# Reworking a 64-residue minibinder against an ATP-binding cassette domain from Klebsiella

The target is an ATP-binding cassette domain-containing protein from Klebsiella; the chain used here may be one domain of it. Every structure and every binding effect described below is computed, and none has been measured in a laboratory.

Target sequence: LRRNIIAYVPQSEEIDWSFPVLVEDVVMMGRYGHMGMLRRAGKEDRRIVNDALERVDMLPYRHRQIGELSGGQKKRVFLARSIAQRGKVILLDEPFTGVDVNTEKKIITLLGELKVEGSTLVVSTHNL

Starting design: DFRIDGNLVILVFDEDDSDKDSRRKLFEAAIKVIAKYNGGDKEAVKELIELFQESDPNVEIIFE

In silico complex, binder last:
């Protein structure tokens, strides 16, 4: 399956990543729809991954295993994955549930940036 | 209940909605948003349908 238009950020992500799964590898998964059948990362894909991680303040963690991260850090990594996909529409399923106030503020700021950049954002939440 | 600010759509669900109901409503809203704000991009709708079917394979969305 190639998905390069719709990015989906699930409410919860069961960790079923093969060991070891690095933060940068999770974010690179957003590029798979752009890589063709062999799934070879290019220099541009790596740059996009690093830029996405920078936008969520997780670039210093790019070589860490995802299992070492807090829940809020994991949420930001998965958001970076959706950013790296560079889709036209981003679906966010309950992005604020279970995150602390600082992480919530970062997500809100990022959503504002994505909106200004022209991404269509569809966000579900039980919390106003 | 929902809020729209151009290319940002916020869906607010009741506290007692299940995760499955919330996900279904999110995908239904996304179809409407694509139709209204992205010119009815058929490839976007196809990706959305495929994504929804992966999460709930017993439900089909009629594309048209």
């Amino acid at each position: 399956l190639r998905r390069n238009i719709i990015a989906y950020v699930p409410q919860s992500e069961e960790i079923d990543w093969s060991f070891p799964v690095l933060v940068e590898d999770v974010v690179m998964m957003g590029r798979y729809g752009h890589m063709g059948m062999l799934r070879r990362a290019g220099k541009e894909d790596r740059r996009i991954v690093n830029d996405a991680l920078e936008r969520v303040d997780m670039l210093p963690y790019r070589h860490r295993q995802i299992g070492e991260l807090s829940g809020g850090q994991k949420k930001r990594v998965f958001l970076a994955r959706s950013i790296a996909q560079r889709g036209k529409v981003i679906l966010l399923d309950e992005p604020f549930t279970g995150v602390d106030v600082n992480t919530e503020k970062k997500i809100i700021t990022l959503l504002g940036e994505l909106k200004v950049e022209g991404s269509t954002l569809v966000v579900s939440t039980h919390n106003l | 209940d929902f809020r729209i600010d151009g290319n940002l759509v916020i869906l607010v669900f009741d506290e007692d909605d299940s995760d499955k109901d919330s996900r279904r409503k999110l995908f239904e809203a996304a179809i409407k948003v694509i139709a209204k704000y992205n010119g009815g991009d058929k490839e976007a709708v196809k990706e959305l349908i495929e994504l929804f079917q992966e999460s709930d394979p017993n439900v089909e969305i009629i594309f048209e």

The starting design is a small protein with two strands near its N-terminus, followed by two helices joined by a loop. The modelling does not settle how it sits on the target, so no contact can be assigned to any of its residues with confidence. It is the first parent, and each trial below mutates the parent of the moment.

1. Trial 1 makes two mutations: F13W, in the loop after strand 2, and E47K, on helix 2. The predicted effect on the binder's hold on the target is looser. Trp13 is a larger aromatic than Phe13, and Lys47 reverses the charge of Glu47. Neither the parent nor the variant has a reliable placement, so the contacts cannot say which change matters. The parent stays.

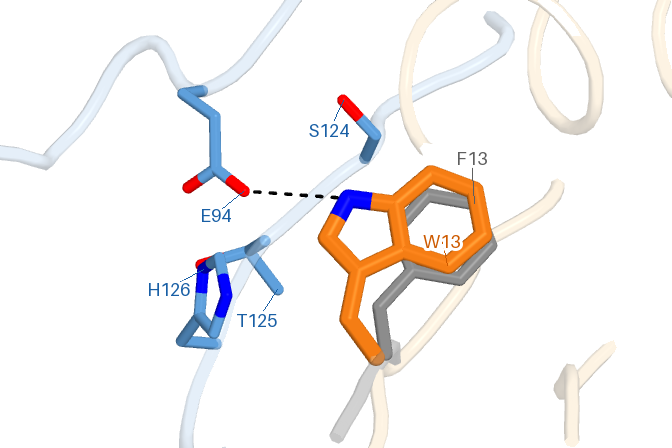
Close-up of F13W, old side chain gray and new one orange, with target Glu94, Ser124, Thr125 and His126 in blue. Only one of the repeated predictions is pictured each time, with dashes for its possible hydrogen bonds; the text follows the consensus of the predictions, so the two can differ.

2. Trial 2 combines L8R, on strand 2, with D19Q, at the start of helix 1. Set against the parent, the variant is predicted to be an equivalent binder of the target. One mutation swaps a greasy side chain for a charged one, and the other removes a negative charge. With no settled position before or after, any effect of either is hidden. The parent is unchanged.

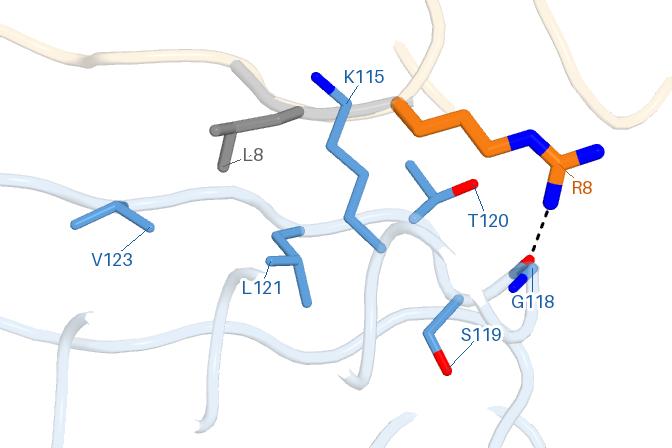
Close-up of L8R, with target Lys115, Gly118, Ser119, Thr120, Leu121 and Val123 drawn.

3. Trial 3 carries F13Y in the loop, S22T on helix 1 and E54A on helix 2. Its predicted affinity class is unaltered. Tyr13 keeps the aromatic ring and adds a hydroxyl, Thr22 keeps the hydroxyl of Ser22, and Ala54 gives up a charge. The binder's position remains uncertain, so there are no contacts to weigh. The parent stays.

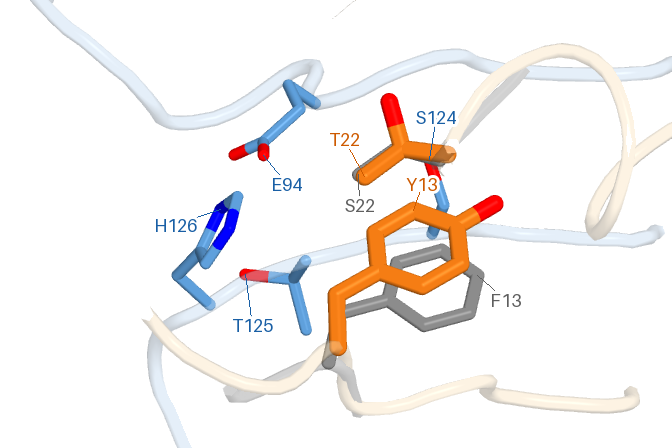
Close-up of F13Y and S22T, with target Glu94, Ser124, Thr125 and His126 drawn.

4. Trial 4 places L11E and V12F side by side on strand 2 and adds E47K on helix 2. The variant is annotated, by prediction, as affinity-lowering. Glu11 puts a charge where a greasy residue was, which may be costly, but three mutations arrive together and the modelled position is unreliable. E47K was also present in trial 1, again with company, so its own effect is still open. The parent stays.

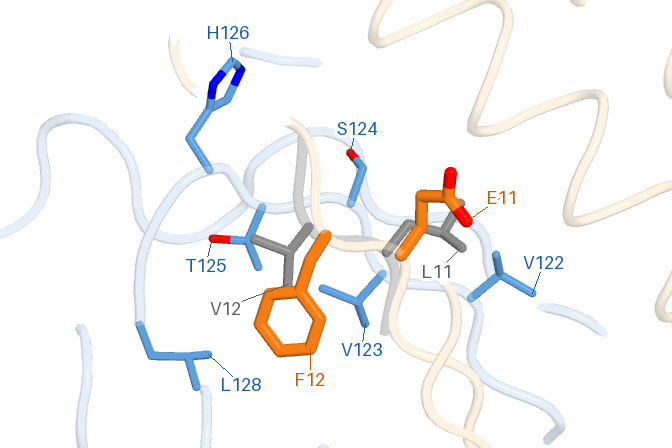
Close-up of L11E and V12F, with target Val122, Val123, Ser124, Thr125, His126 and Leu128 drawn.

5. Trial 5 tests D14V, in the loop after strand 2, with R23A, on helix 1. The predicted effect on the binder's hold is looser. Both mutations replace a charged side chain with an uncharged one, so lost polar interactions are a possible cause. No trustworthy contacts exist to confirm that, or to separate the two. The parent is kept.

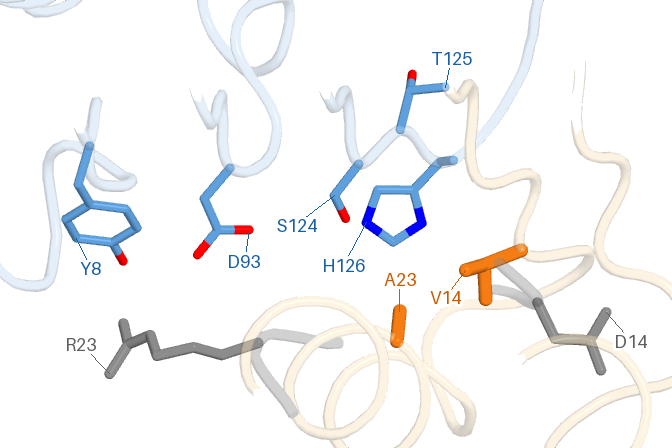
Close-up of D14V and R23A, with target Tyr8, Asp93, Ser124, Thr125 and His126 drawn.

6. Trial 6 pairs L8A, on strand 2, with V33R, on helix 1. Against the parent, this variant is predicted to be a weaker binder of the target. Ala8 is smaller than Leu8, and Arg33 is charged where Val33 is greasy, so both reduce the greasy surface available. Whether that surface faces the target cannot be read from so uncertain a model. The parent stays.

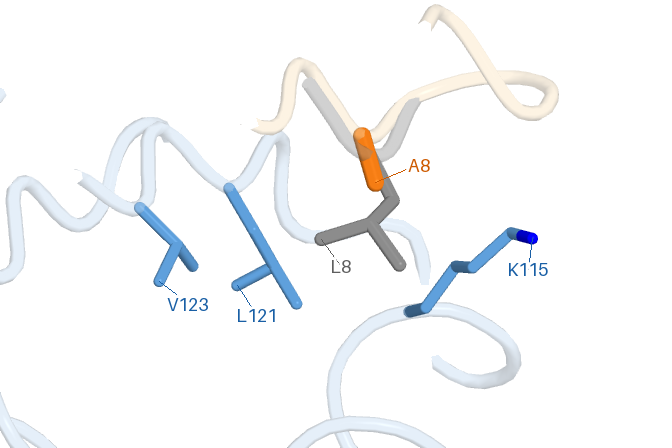
Close-up of L8A, with target Lys115, Leu121 and Val123 drawn.

7. Trial 7 brings D5S, on strand 1, and D14E, in the loop after strand 2. The predicted affinity class is unaltered. Ser5 loses a negative charge, while Glu14 keeps one on a longer side chain. The contacts are undefined on both sides of the comparison and offer no explanation. The parent is unchanged.

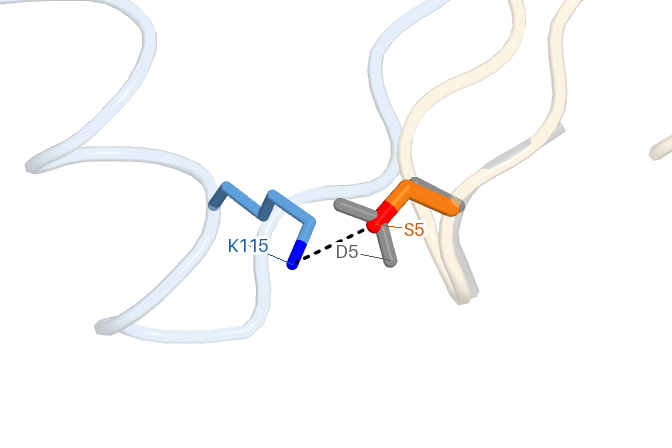
Close-up of D5S, with target Lys115 drawn.

8. Trial 8 introduces I10P on strand 2, and E47F and E54F on helix 2. The variant is annotated, again by prediction, as affinity-lowering. Proline fits poorly within a strand, which may contribute, but two acids also become large aromatics in the same step. The model places neither version securely, so the blame cannot be divided. The parent stays.

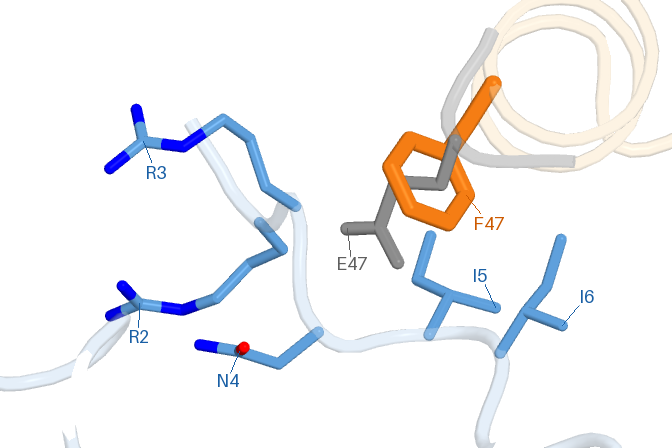
Close-up of E47F, with target Arg2, Arg3, Asn4, Ile5 and Ile6 drawn.

9. Trial 9 makes L11A on strand 2, E15K in the loop that follows, and D41S in the loop between the helices. The predicted effect on the binder's hold is neither tighter nor looser. Here the modelling does offer contacts: the backbone of Ala11 pairs with that of target Val123 and Thr125, Lys15 comes only lightly near target His126, and Ser41 has no lasting contact. The parent has no comparable picture, so what changed is unclear. The parent stays.

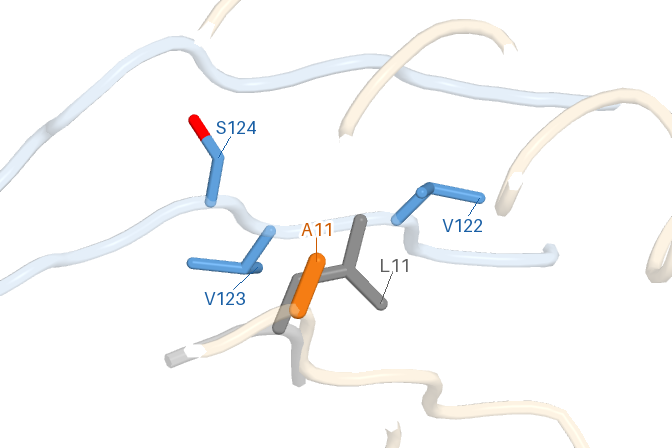
Close-up of L11A, with target Val122, Val123 and Ser124 drawn.

10. Trial 10 puts F13Y and E15M together in the loop after strand 2. Compared with the parent, the variant is predicted to be an equivalent binder of the target. Tyr13 is still aromatic, and Met15 trades a charge for a greasy side chain. This is the second set containing F13Y with no predicted change. Neither version sits in a dependable position, so contacts add nothing. The parent is unchanged.

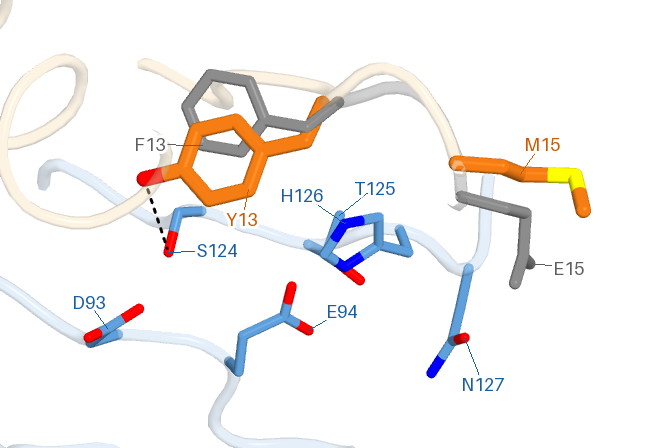
Close-up of F13Y and E15M, with target Asp93, Glu94, Ser124, Thr125, His126 and Asn127 drawn.

11. Trial 11 combines F13L, in the loop after strand 2, with S55V, near the end of helix 2. The predicted affinity class is improved, and by a large margin. The binder now has a defined place on the target. Leu13 lies against target Glu94, Ser124, Thr125 and His126, and its backbone pairs with that of Thr125; Val55 rests on target Tyr8. A compact greasy residue may suit position 13 better than an aromatic one, but the two mutations are not separated. This variant becomes the parent.

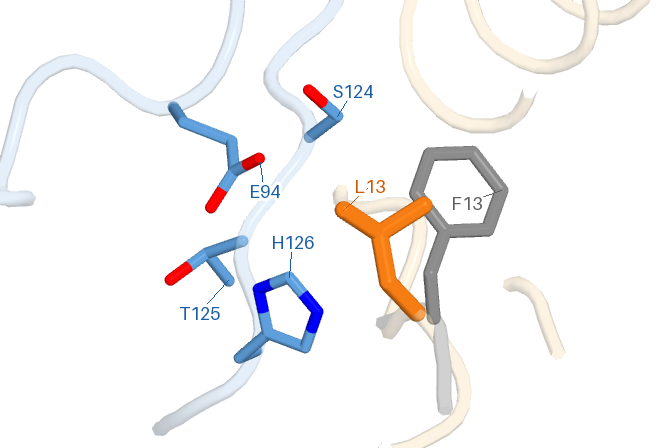
Close-up of F13L, with target Glu94, Ser124, Thr125 and His126 drawn.

12. Trial 12 changes R3F on strand 1, D17G in the loop before helix 1, and R23E on helix 1. The variant is annotated as affinity-lowering, a prediction. In the parent, the binder's Arg3 packs against target Leu128, Asp17 lightly meets His126, and Arg23 lightly meets Tyr8 and Asp93. Phe3 and Gly17 keep none of this, and Ile10 also loses Leu128. Glu23 now lies near Asp93, and repulsion between the two acids probably contributes. The parent stays.

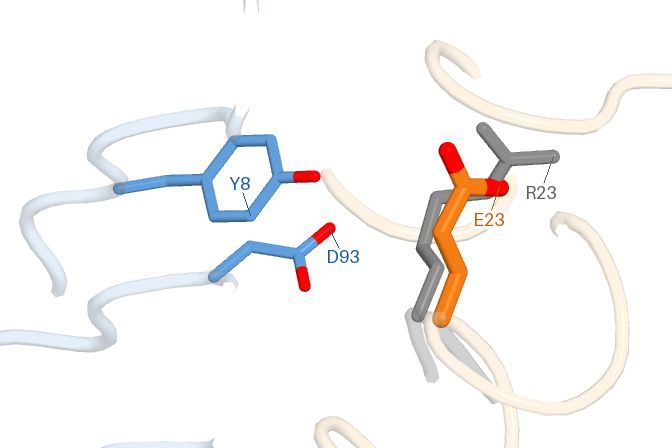
Close-up of R23E, with target Tyr8 and Asp93 drawn.

13. Trial 13 makes A44L and E47Y, both on helix 2. The predicted effect on the binder's hold is looser. Leu44 packs on target Ile5 and Ile6, which Ala44 only grazes, and Leu26 gains Leu92. Glu47, however, had used its side chain to hydrogen-bond the backbone of target Asn4, Ile5 and Ile6. Tyr47 retains only packing on Arg3 and Ile6, and the lost hydrogen bonds are a likely cost. Contacts from Ile10, Val33 and Leu51 disappear too. The parent stays.

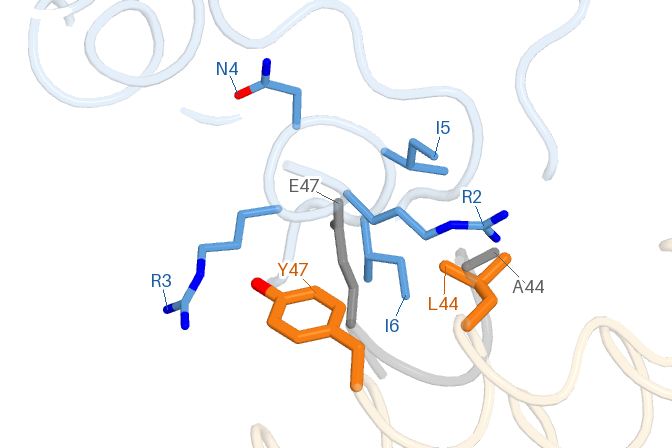
Close-up of E47Y and A44L, with target Arg2, Arg3, Asn4, Ile5 and Ile6 drawn.

14. Trial 14 joins V12K, on strand 2, to L51I, on helix 2. Against the parent, it is predicted to be an equivalent binder of the target. Lys12 still packs on target Leu128, as Val12 does. Ile51 keeps Leu51's contacts with target Arg3 and Tyr8 and adds Ile6, while nearby Glu50 forms a salt bridge with Arg3. Why these gains bring no predicted benefit is not evident from the contacts. The parent stays.

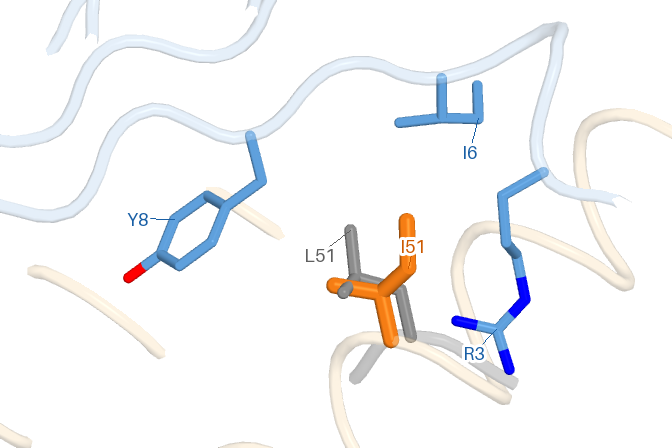
Close-up of L51I, with target Arg3, Ile6 and Tyr8 drawn.

15. Trial 15 sets D17A, in the loop before helix 1, beside L51Y, on helix 2. The predicted affinity class is compromised. Ala17 touches target His126 as lightly as Asp17 did. Tyr51 stays on target Tyr8 but drops Arg3; Ile10 loses Leu128, and Val55 loses Tyr8, though Arg23 now packs there. The larger Tyr51 may crowd its neighbors, an inference only. The parent stays.

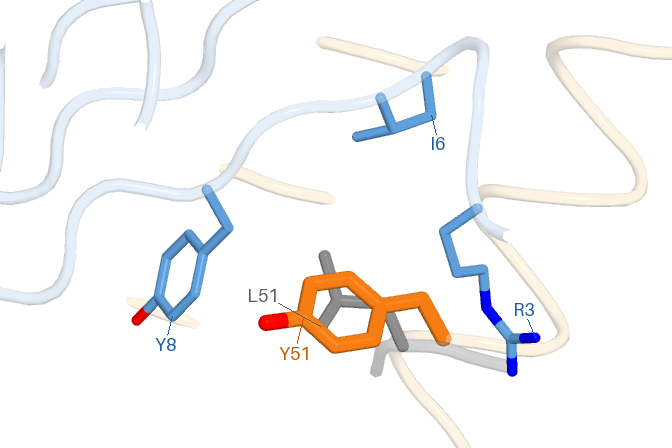
Close-up of L51Y, with target Arg3, Ile6 and Tyr8 drawn.

16. Trial 16 returns to L51I on helix 2 and adds D19P at the start of helix 1. The variant is annotated as affinity-enhancing, by prediction. Asp19 had sat near target Glu94, a like charge; Pro19 removes that probable repulsion, and its backbone hydrogen-bonds to target Gln11. Ile51 again reaches Arg3, Ile6 and Tyr8, and Glu50 again bridges to Arg3, while Leu48 loses Ile6. L51I brought no predicted gain beside V12K, which hints at D19P without isolating it. This variant is the new parent.

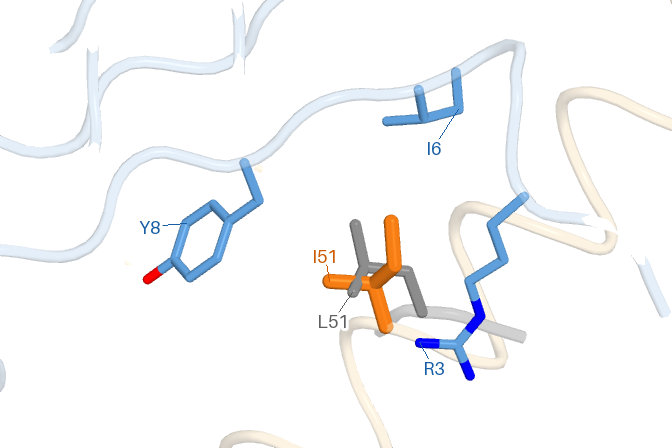
Close-up of L51I, with target Arg3, Ile6 and Tyr8 drawn.

17. Trial 17 makes N38F, in the loop between the helices, with A44M and L48V on helix 2. The predicted effect on the binder's hold is tighter. Phe38 packs on target Val89 and Thr120, where Asn38 barely met Lys88 and Val89. Met44 settles on Ile5 and Ile6, Val48 on Ile6, and Leu26 gains Leu92. More greasy contact is the plausible reason, shared among three mutations. This variant becomes the parent.

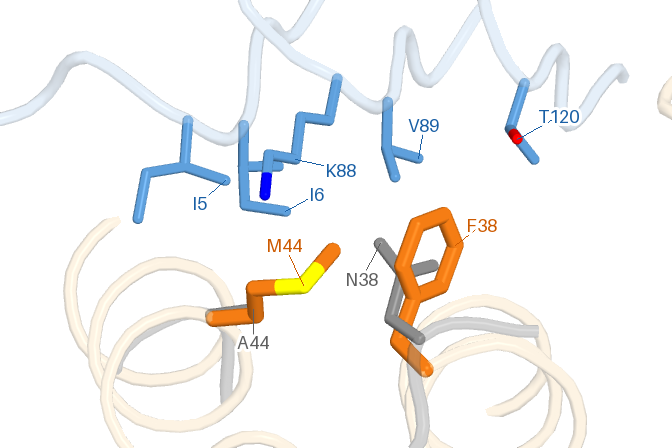
Close-up of A44M and N38F, with target Ile5, Ile6, Lys88, Val89 and Thr120 drawn.

18. Trial 18 changes V12D on strand 2, and E50D and E54S on helix 2. Against the parent, it is predicted to be a weaker binder of the target. Asp12 gives up Val12's packing on Leu128 for a slight contact with Thr125. Asp50 loses a light touch on target Leu1 and Arg3, and Ser54 loses Glu54's salt bridge with Arg3. The missing charge pair probably matters, but it is one loss among several, including Glu47's hydrogen bond to Asn4. The parent stays.

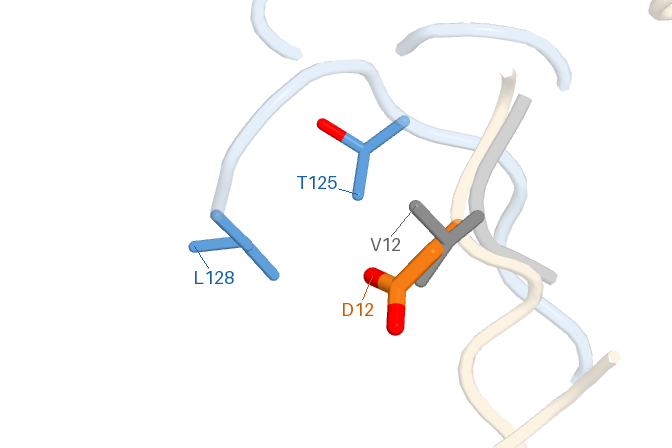
Close-up of V12D, with target Thr125 and Leu128 drawn.

The best design overall is therefore the variant from trial 17, predicted to bind far more strongly than the starting design and modelled with a confident interface.

Final design: DFRIDGNLVILVLDEDDSPKDSRRKLFEAAIKVIAKYFGGDKEMVKEVIEIFQEVDPNVEIIFE

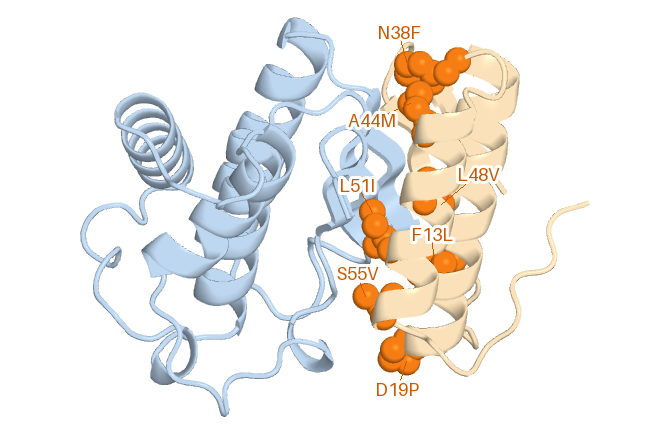
The whole final complex, target pale blue and binder pale orange, with side chains that differ from the start shown as orange spheres.

What this target wants, as far as the predictions go, is a binder that extends its sheet and covers the greasy surface beside it. Binder residues Val9, Leu11 and Leu13 pair by backbone with the target strand from Leu121 to Thr125, so this stretch should stay strand-friendly; the one proline tried there, at position 10, came in a losing set. Position 13 favors leucine: tyrosine sets were neutral and the tryptophan set lost, though leucine arrived together with Val55. Position 12 accepts valine or lysine over Leu128, while the sets with aspartate or phenylalanine lost.

On helix 1, Leu26, Phe27, Ala30 and Val33 should remain greasy against target Tyr8, Leu91, Leu92 and Val122. Arg23 is worth keeping for its salt bridge with target Glu14, since both sets that replaced it lost. Proline at position 19 avoids placing an acid near Glu94.

On helix 2, greasy side chains at 44, 48, 51 and 55 suit target Ile5, Ile6 and Tyr8, with isoleucine looking safer than tyrosine at 51. Glu47 deserves protection: lysine, phenylalanine and tyrosine there all appeared in losing sets, and its side chain holds the target's backbone at Asn4 to Ile6. Glu54 pairs with target Arg3, although alanine there was neutral in an early set whose placement was unclear. Phe38 adds greasy cover over Val89 and Thr120. The predictions advise against new acids near Asp93 or Glu94, and against trading Glu47's hydrogen bonds for bulk. Most of these lessons come from combined mutations, so single changes at positions 13, 19, 38 and 47 would teach the most next.